Client: The target is phosphopantetheine adenylyltransferase from a Flavobacteriales bacterium: MKIAVFPGSFDPLTLGHISIIEAGLKLFDKIIIAIGSNEQKKNMFPLSEREKMIQLNFKDNKNISIKSYKGLTVDFCERENAQHIIRGIRNSNDFNYEQSIAFMNYRLNDKIQTCFLPSTQEYAFISSSIVKEILLNKDTIDKLQLKKKLKPFLSRDVLNQII

The starting minibinder is: MTAEEEFLAMLQEKRDFLREQGYDLDDPDIQRITAAAISAFRLSPENQDRFLEAFLNRVIESVPDR

Modelled complex:
């Protein structure tokens, strides 16, 4: 059984994240969507709301589990009997950053390898930063316009949760 | 000063910054991340700045401050 961990803040869950999770399900038997929960991080959404976003999009999928964790990602992988980390790569800057993190993680535990999955063209421009910028300016537009601006980035379930 | 000595000095600057932010540098996970950064540097010295950035990222993402 091949188990992979997809770690992230998911703040919020985007169509880019969903696309990478769906691609990972073609390669691995199980995906653990792992929400980092270190308290000093400043997230736009509380942990419980981020968990709910993911649950709404993947409920009843037996090959996905959703867990929060603290500490080193490689230690979480070991506890979950997962030998792989999945990361999405949108561009060359993503790759350079993620490769350095993967090198560090491999030095921390050489039994755990990182697999990079490229974003498809339609999702390569999606980032949680763009979503957050739109949301920080939400009071300058009405709710219909806000939904229209966010729809290219978010699933219907996430949109309904945050608007 | 050798490349490794320079890297270790820059890494110490990042560790001092973390202490000023309230991190306990005796935390076993910070010690593990520190050793991992040094090990990664030795295998790829041309990437030293990337490993300094990765060091900070791993500590901030993984270890609670004091």
């Amino acid at each position: 059984m091949k188990i992979a961990v997809f770690p992230g803040s998911f703040d919020p869950l985007t169509l880019g994240h969903i696309s990478i999770i769906e691609a990972g399900l073609k390669l691995f038997d199980k995906i653990i969507i792992a929400i980092g929960s270190n308290e000093q991080k400043k997230n736009m959404f509380p942990l419980s709301e981020r968990e709910k976003m993911i649950q709404l999009n993947f409920k009843d999928n037996k090959n996905i589990s959703i867990k929060s964790y603290k500490g080193l990602t490689v230690d979480f992988c070991e506890r979950e009997n997962a030998q792989h980390i999945i990361r999405g790569i949108r561009n060359s800057n993503d790759f350079n950053y993620e490769q350095s993190i993967a090198f560090m993680n491999y030095r921390l535990n050489d039994k755990i390898q990182t697999c990079f999955l490229p974003s498809t063209q339609e999702y390569a421009f999606i980032s949680s930063s763009i979503v957050k910028e739109i949301l920080l300016n939400k009071d300058t537009i009405d709710k219909l316009q806000l939904k229209k601006k966010l729809k290219p980035f978010l699933s219907r379930d996430v949109l309904n949760q945050i608007i | 000063m050798t490349a490794e000595e320079e890297f270790l000095a820059m890494l110490q600057e990042k560790r001092d910054f973390l202490r000023e932010q309230g991190y306990d540098l005796d935390d076993p996970d910070i010690q593990r991340i520190t050793a991992a950064a040094i090990s990664a540097f030795r295998l790829s010295p041309e990437n030293q700045d990337r490993f300094l950035e990765a060091f900070l990222n791993r500590v901030i993402e993984s270890v609670p401050d004091r």

Consultant: All structures and outcomes here come from comparing computed predictions, not from measurements.

Client: Is the R32D/I33D mutant a stronger binder than the starting design?

Consultant: No, it is predicted to be far weaker. Originally, binder R32 forms a salt bridge with target D75, and binder I33 rests against target L72. The mutant cannot be placed reliably. Aspartates probably suit neither an acidic nor a hydrophobic neighbour, though their effects aren't separated here. The starting design remains the current lead.

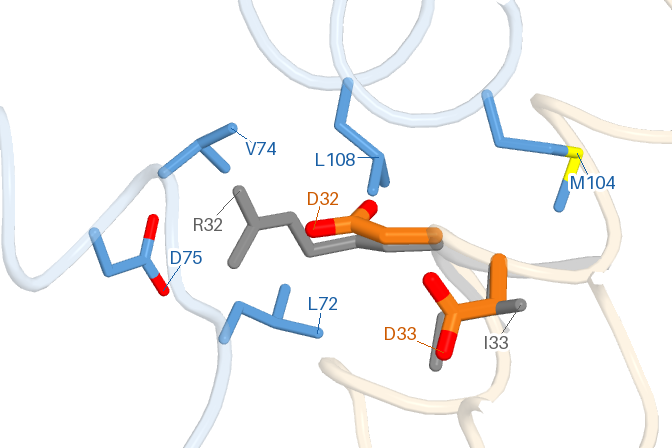
R32D and I33D are overlaid on the earlier pose, with old side chains gray, new ones orange, and target residues, including L72 and D75, blue. Here and below, any dashes link polar atoms that lie close in one sampled model; the text follows the consensus of the predictions, so the two can differ.

Client: True or false: the R50I/P64V mutant binds less tightly than the current lead.

Consultant: True, as modelled. Binder R50 hydrogen-bonds to target Q99, S100 and the N96 backbone, whereas I50 finds no lasting partner. Binder V64 reaches target Y97, where proline had no steady contact. The pose also shifts, trading contacts elsewhere, so blame is hard to assign.

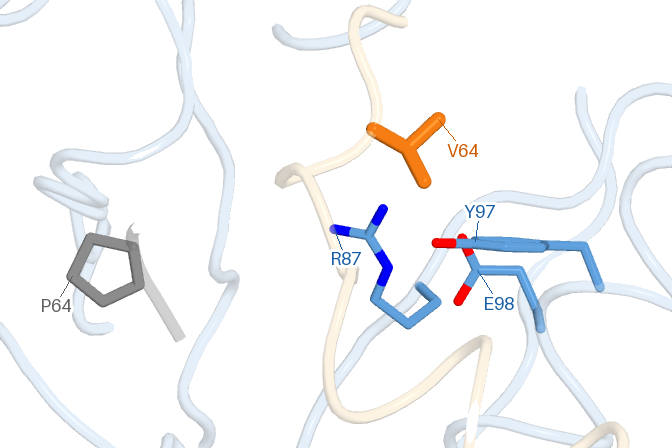
P64V is shown near target R87, Y97 and E98, with the old binder overlaid on the new pose.

Client: Is binding preserved in the P64H mutant?

Consultant: No, predicted binding is reduced. Replacing the unengaged loop proline, histidine only grazes target N38, E39 and Q40, while binder S62 loses its packing against target G71.

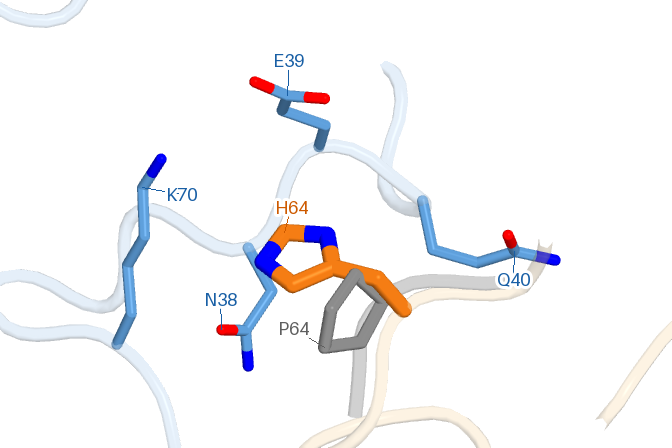
P64H is shown with target N38, E39, Q40 and K70.

Client: Does R50I alone make the association less stable?

Consultant: Yes, much less stable in the prediction. Isoleucine touches target S100 but cannot reproduce arginine's hydrogen bonds, and binder N57 slips off target I101. The milder loss with R50I/P64V suggests that the valine partly compensates there.

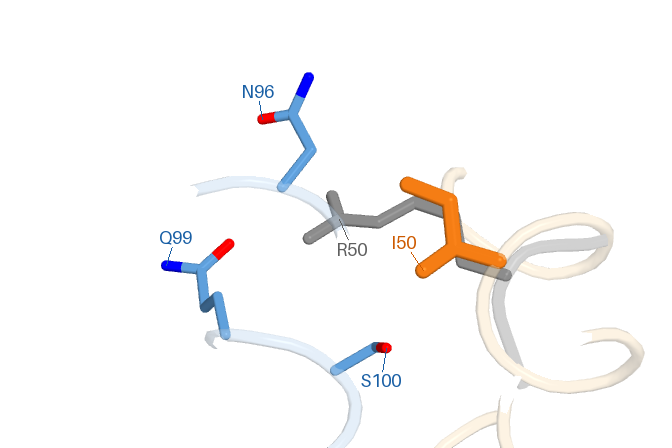
R50I is shown with target N96, Q99 and S100.

Client: What does N57V/P64Y do to affinity?

Consultant: It reduces predicted affinity. Binder V57 still lies against target Y97 and I101 but lacks asparagine's hydrogen bond to Y97. Binder Y64 merely brushes target N38 and E39, and some packing on target R107 and G71 disappears. Either substitution could be responsible.

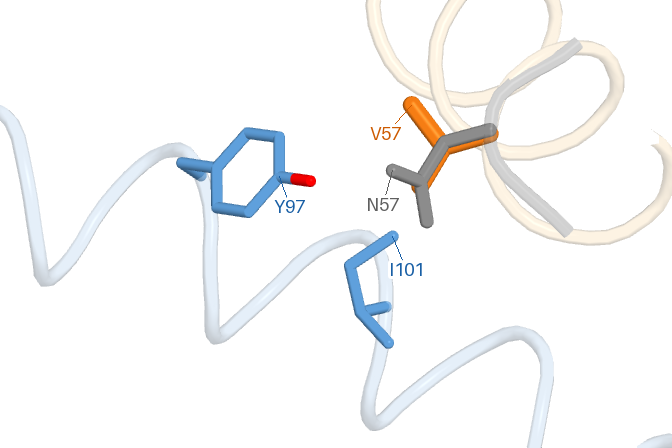
N57V is shown with target Y97 and I101.

Client: Would you keep the R32Q mutant or drop it?

Consultant: Drop it; predicted binding suffers badly. Neutral glutamine cannot form the salt bridge to target D75, and no dependable pose emerges. This isolated substitution suggests that arginine's charge and reach help anchor the binder.

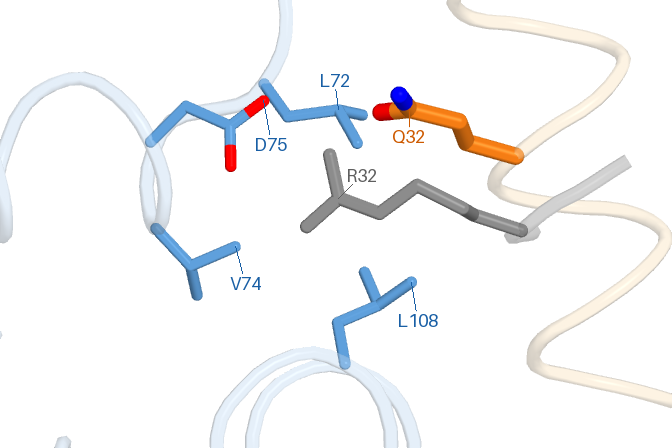
R32Q is shown with target L72, V74, D75 and L108.

Client: Is the R50V/N57Y mutant a stronger binder?

Consultant: No, it is modelled as far weaker. Binder V50 hardly reaches target S100, and binder Y57 leans on target Y97 without the former hydrogen bond or the contact with target I101. Losing hydrogen bonds at both positions plausibly explains the drop.

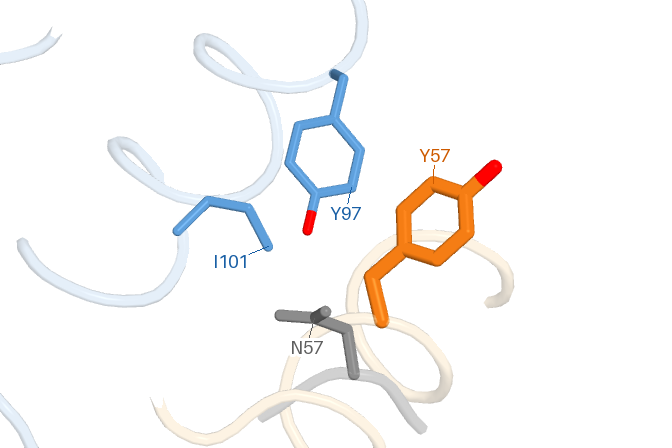
N57Y is shown with target Y97 and I101.

Client: True or false: the N47L mutant binds less tightly than the current lead.

Consultant: False; it is predicted to bind more tightly. Binder N47 sits in a loop with no regular partner, whereas leucine settles against target F103. Covering that aromatic ring apparently outweighs the packing lost at target R107 and G71. This mutant becomes the current lead.

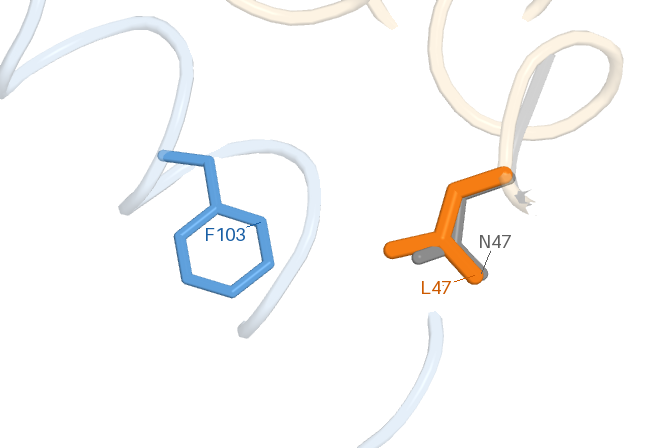
N47L is shown with target F103.

Client: Is binding preserved when S62N is added?

Consultant: No, it is expected to fall. Binder S62, in helix 3, touches target L72 and shares a backbone-to-backbone hydrogen bond with target G71. Asparagine instead bonds to the backbone of target S37, and the pose shifts. The larger side chain may not fit the original arrangement.

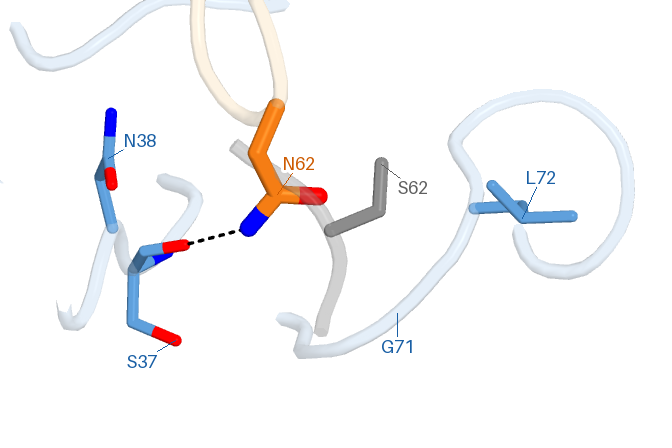
S62N is shown with target S37, N38, G71 and L72.

Client: Does A37V/A54M make the association less stable?

Consultant: Yes, computed stability falls sharply. Binder V37 meets target M104, as alanine does. Binder A54 touches only target S100, while methionine also reaches target Y97, I101 and M104, and binder N57 loses its packing on Y97. Crowding between the helices is a possible cause, but neither substitution is isolated.

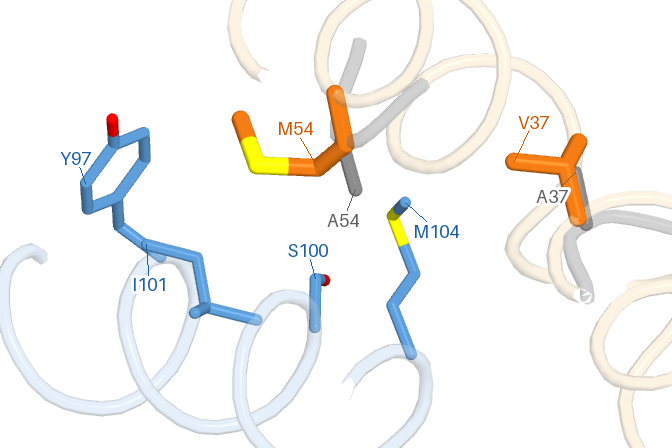
A54M and A37V are shown with target Y97, S100, I101 and M104.

Client: What does F51Y do to affinity?

Consultant: It lowers modelled affinity. Binder F51 lies against target F103; tyrosine keeps that contact and adds target S100 and M104. The contacts don't explain the loss, although burying a hydroxyl without a partner can be costly.

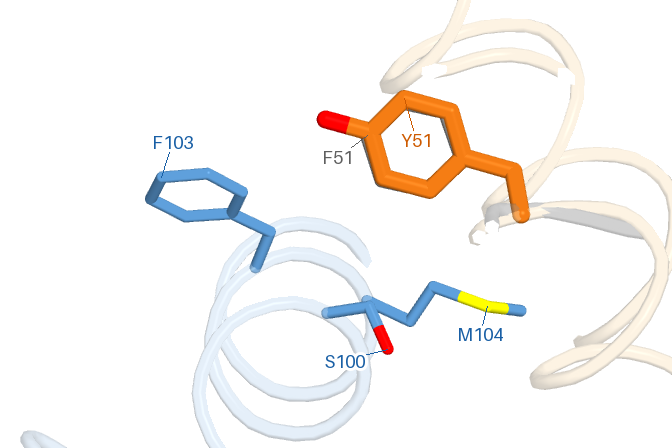
F51Y is shown with target S100, F103 and M104.

Client: Would you keep or drop the R32T/E61L mutant?

Consultant: Drop it; expected binding is far poorer. In the current lead, binder R32 pairs with target D75, and the backbone of binder E61 bonds to target N38. The mutant has no trustworthy pose. R32Q suggests that losing arginine could suffice, leaving the effect of E61L unknown.

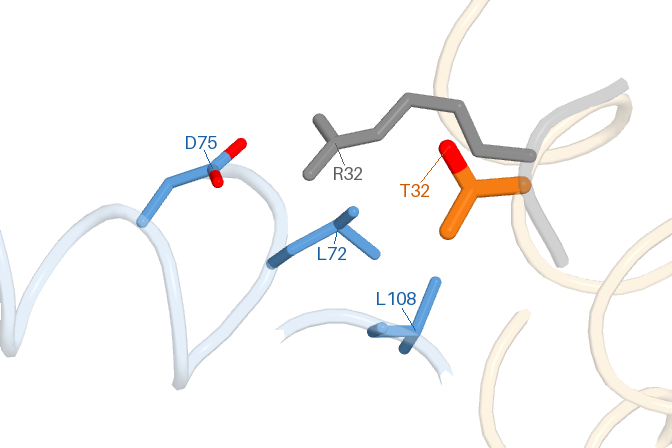
R32T is overlaid on the earlier pose near target L72, D75 and L108.

Client: Is the D65P mutant a stronger binder?

Consultant: Yes, it is predicted to be stronger. Binder D65, in the terminal loop, makes no persistent contact. Proline rests on target Q40, and binder I60 gains a backbone hydrogen bond to target N38. Proline's rigidity may steady the tail. The current lead now carries N47L and D65P.

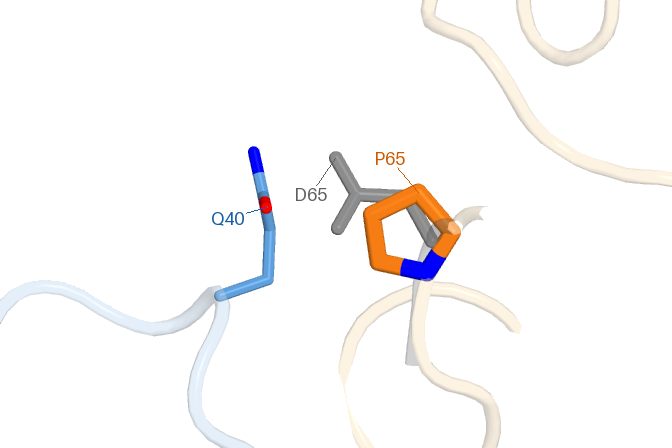
D65P is shown with target Q40.

Client: True or false: the S39L/S44H mutant binds less tightly than the current lead.

Consultant: True, according to the prediction. Binder L39 stays against target R107 but gives up serine's hydrogen bond, while binder H44 makes a new contact with target F103. Binder A37 and A54 also lose touch with target M104 and S100, respectively. Together, those losses seem to outweigh the gain.

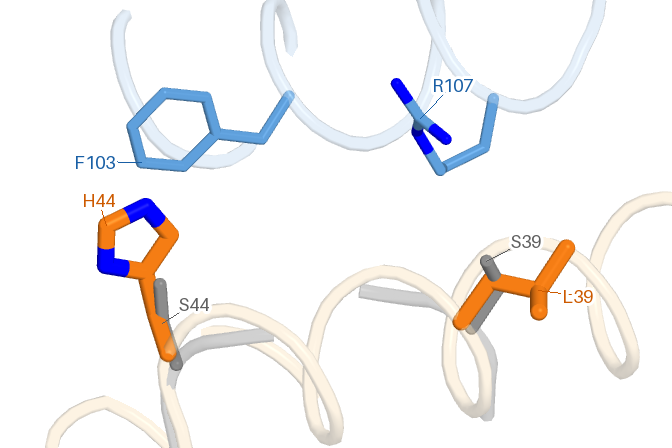
S39L and S44H are shown with target F103 and R107.

Client: Is binding preserved in the E53R mutant?

Consultant: No, computed binding is reduced. Binder E53 has no stable contact in the current lead. Arginine lies against target Y97, and packing is added elsewhere at target L72 and M104, so the contacts leave the decline unexplained.

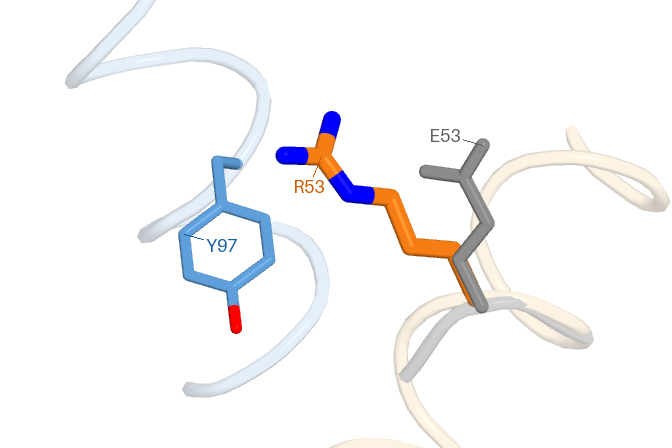
E53R is shown with target Y97.

Client: Does R58M/S62A make the association less stable?

Consultant: No, the modelled association becomes more stable. Binder R58 touches target I101 in the current lead, while methionine covers both I101 and M104. Binder A62 retains serine's backbone bond to target G71 and its packing on target G71 and L72. An uncharged chain plausibly suits the hydrophobic patch, but the credit belongs to the pair, and both are carried forward.

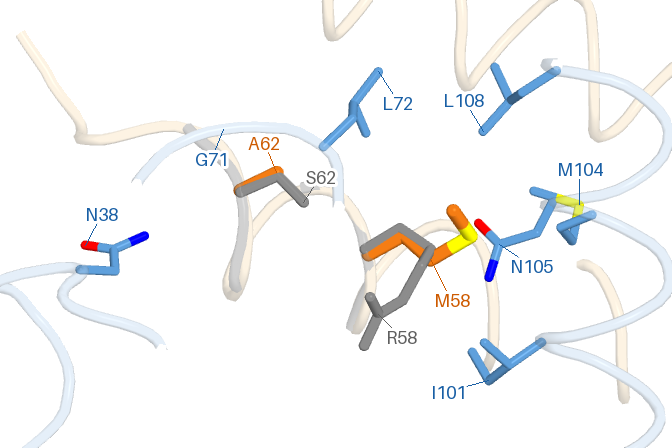
R58M and S62A are shown with target residues including G71, L72, I101 and M104.

Client: Which design is best overall?

Consultant: The one combining N47L, R58M, S62A and D65P. It has a confidently modelled interface and is predicted to bind far better than the start. Its sequence is: MTAEEEFLAMLQEKRDFLREQGYDLDDPDIQRITAAAISAFRLSPELQDRFLEAFLNMVIEAVPPR

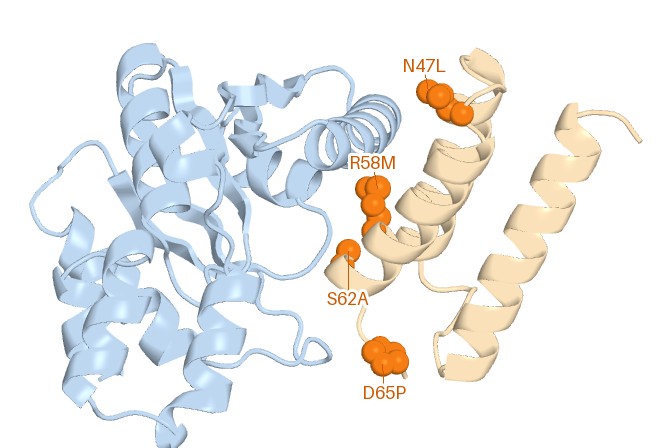
The final complex shows the target in pale blue and the binder in pale orange, with side chains that differ from the start as orange spheres.

Client: What does this target want from a binder?

Consultant: The predictions favor two arginine anchors: binder R32 in helix 2, paired with target D75, and binder R50 in helix 3, hydrogen-bonded to target N96, Q99 and S100.

Around them, they favor nonpolar packing: binder I33 on target L72, binder L47 and F51 on target F103, and binder M58, introduced alongside A62, on target I101 and M104. Binder positions 37 and 54 do better as alanines than when enlarged together. Serine or alanine at binder position 62 keeps the backbone bond to target G71, and proline at 65 engages target Q40.

On the binder, they argue against replacing either anchor, adding a hydroxyl at 51, or placing arginine at 53, asparagine at 62 or histidine at 64. Binder S39 and N57 also seem worth retaining, though that evidence comes only from paired substitutions. Extra contact alone is a poor guide, since several bulkier side chains touch more of the target in mutants predicted to bind less well.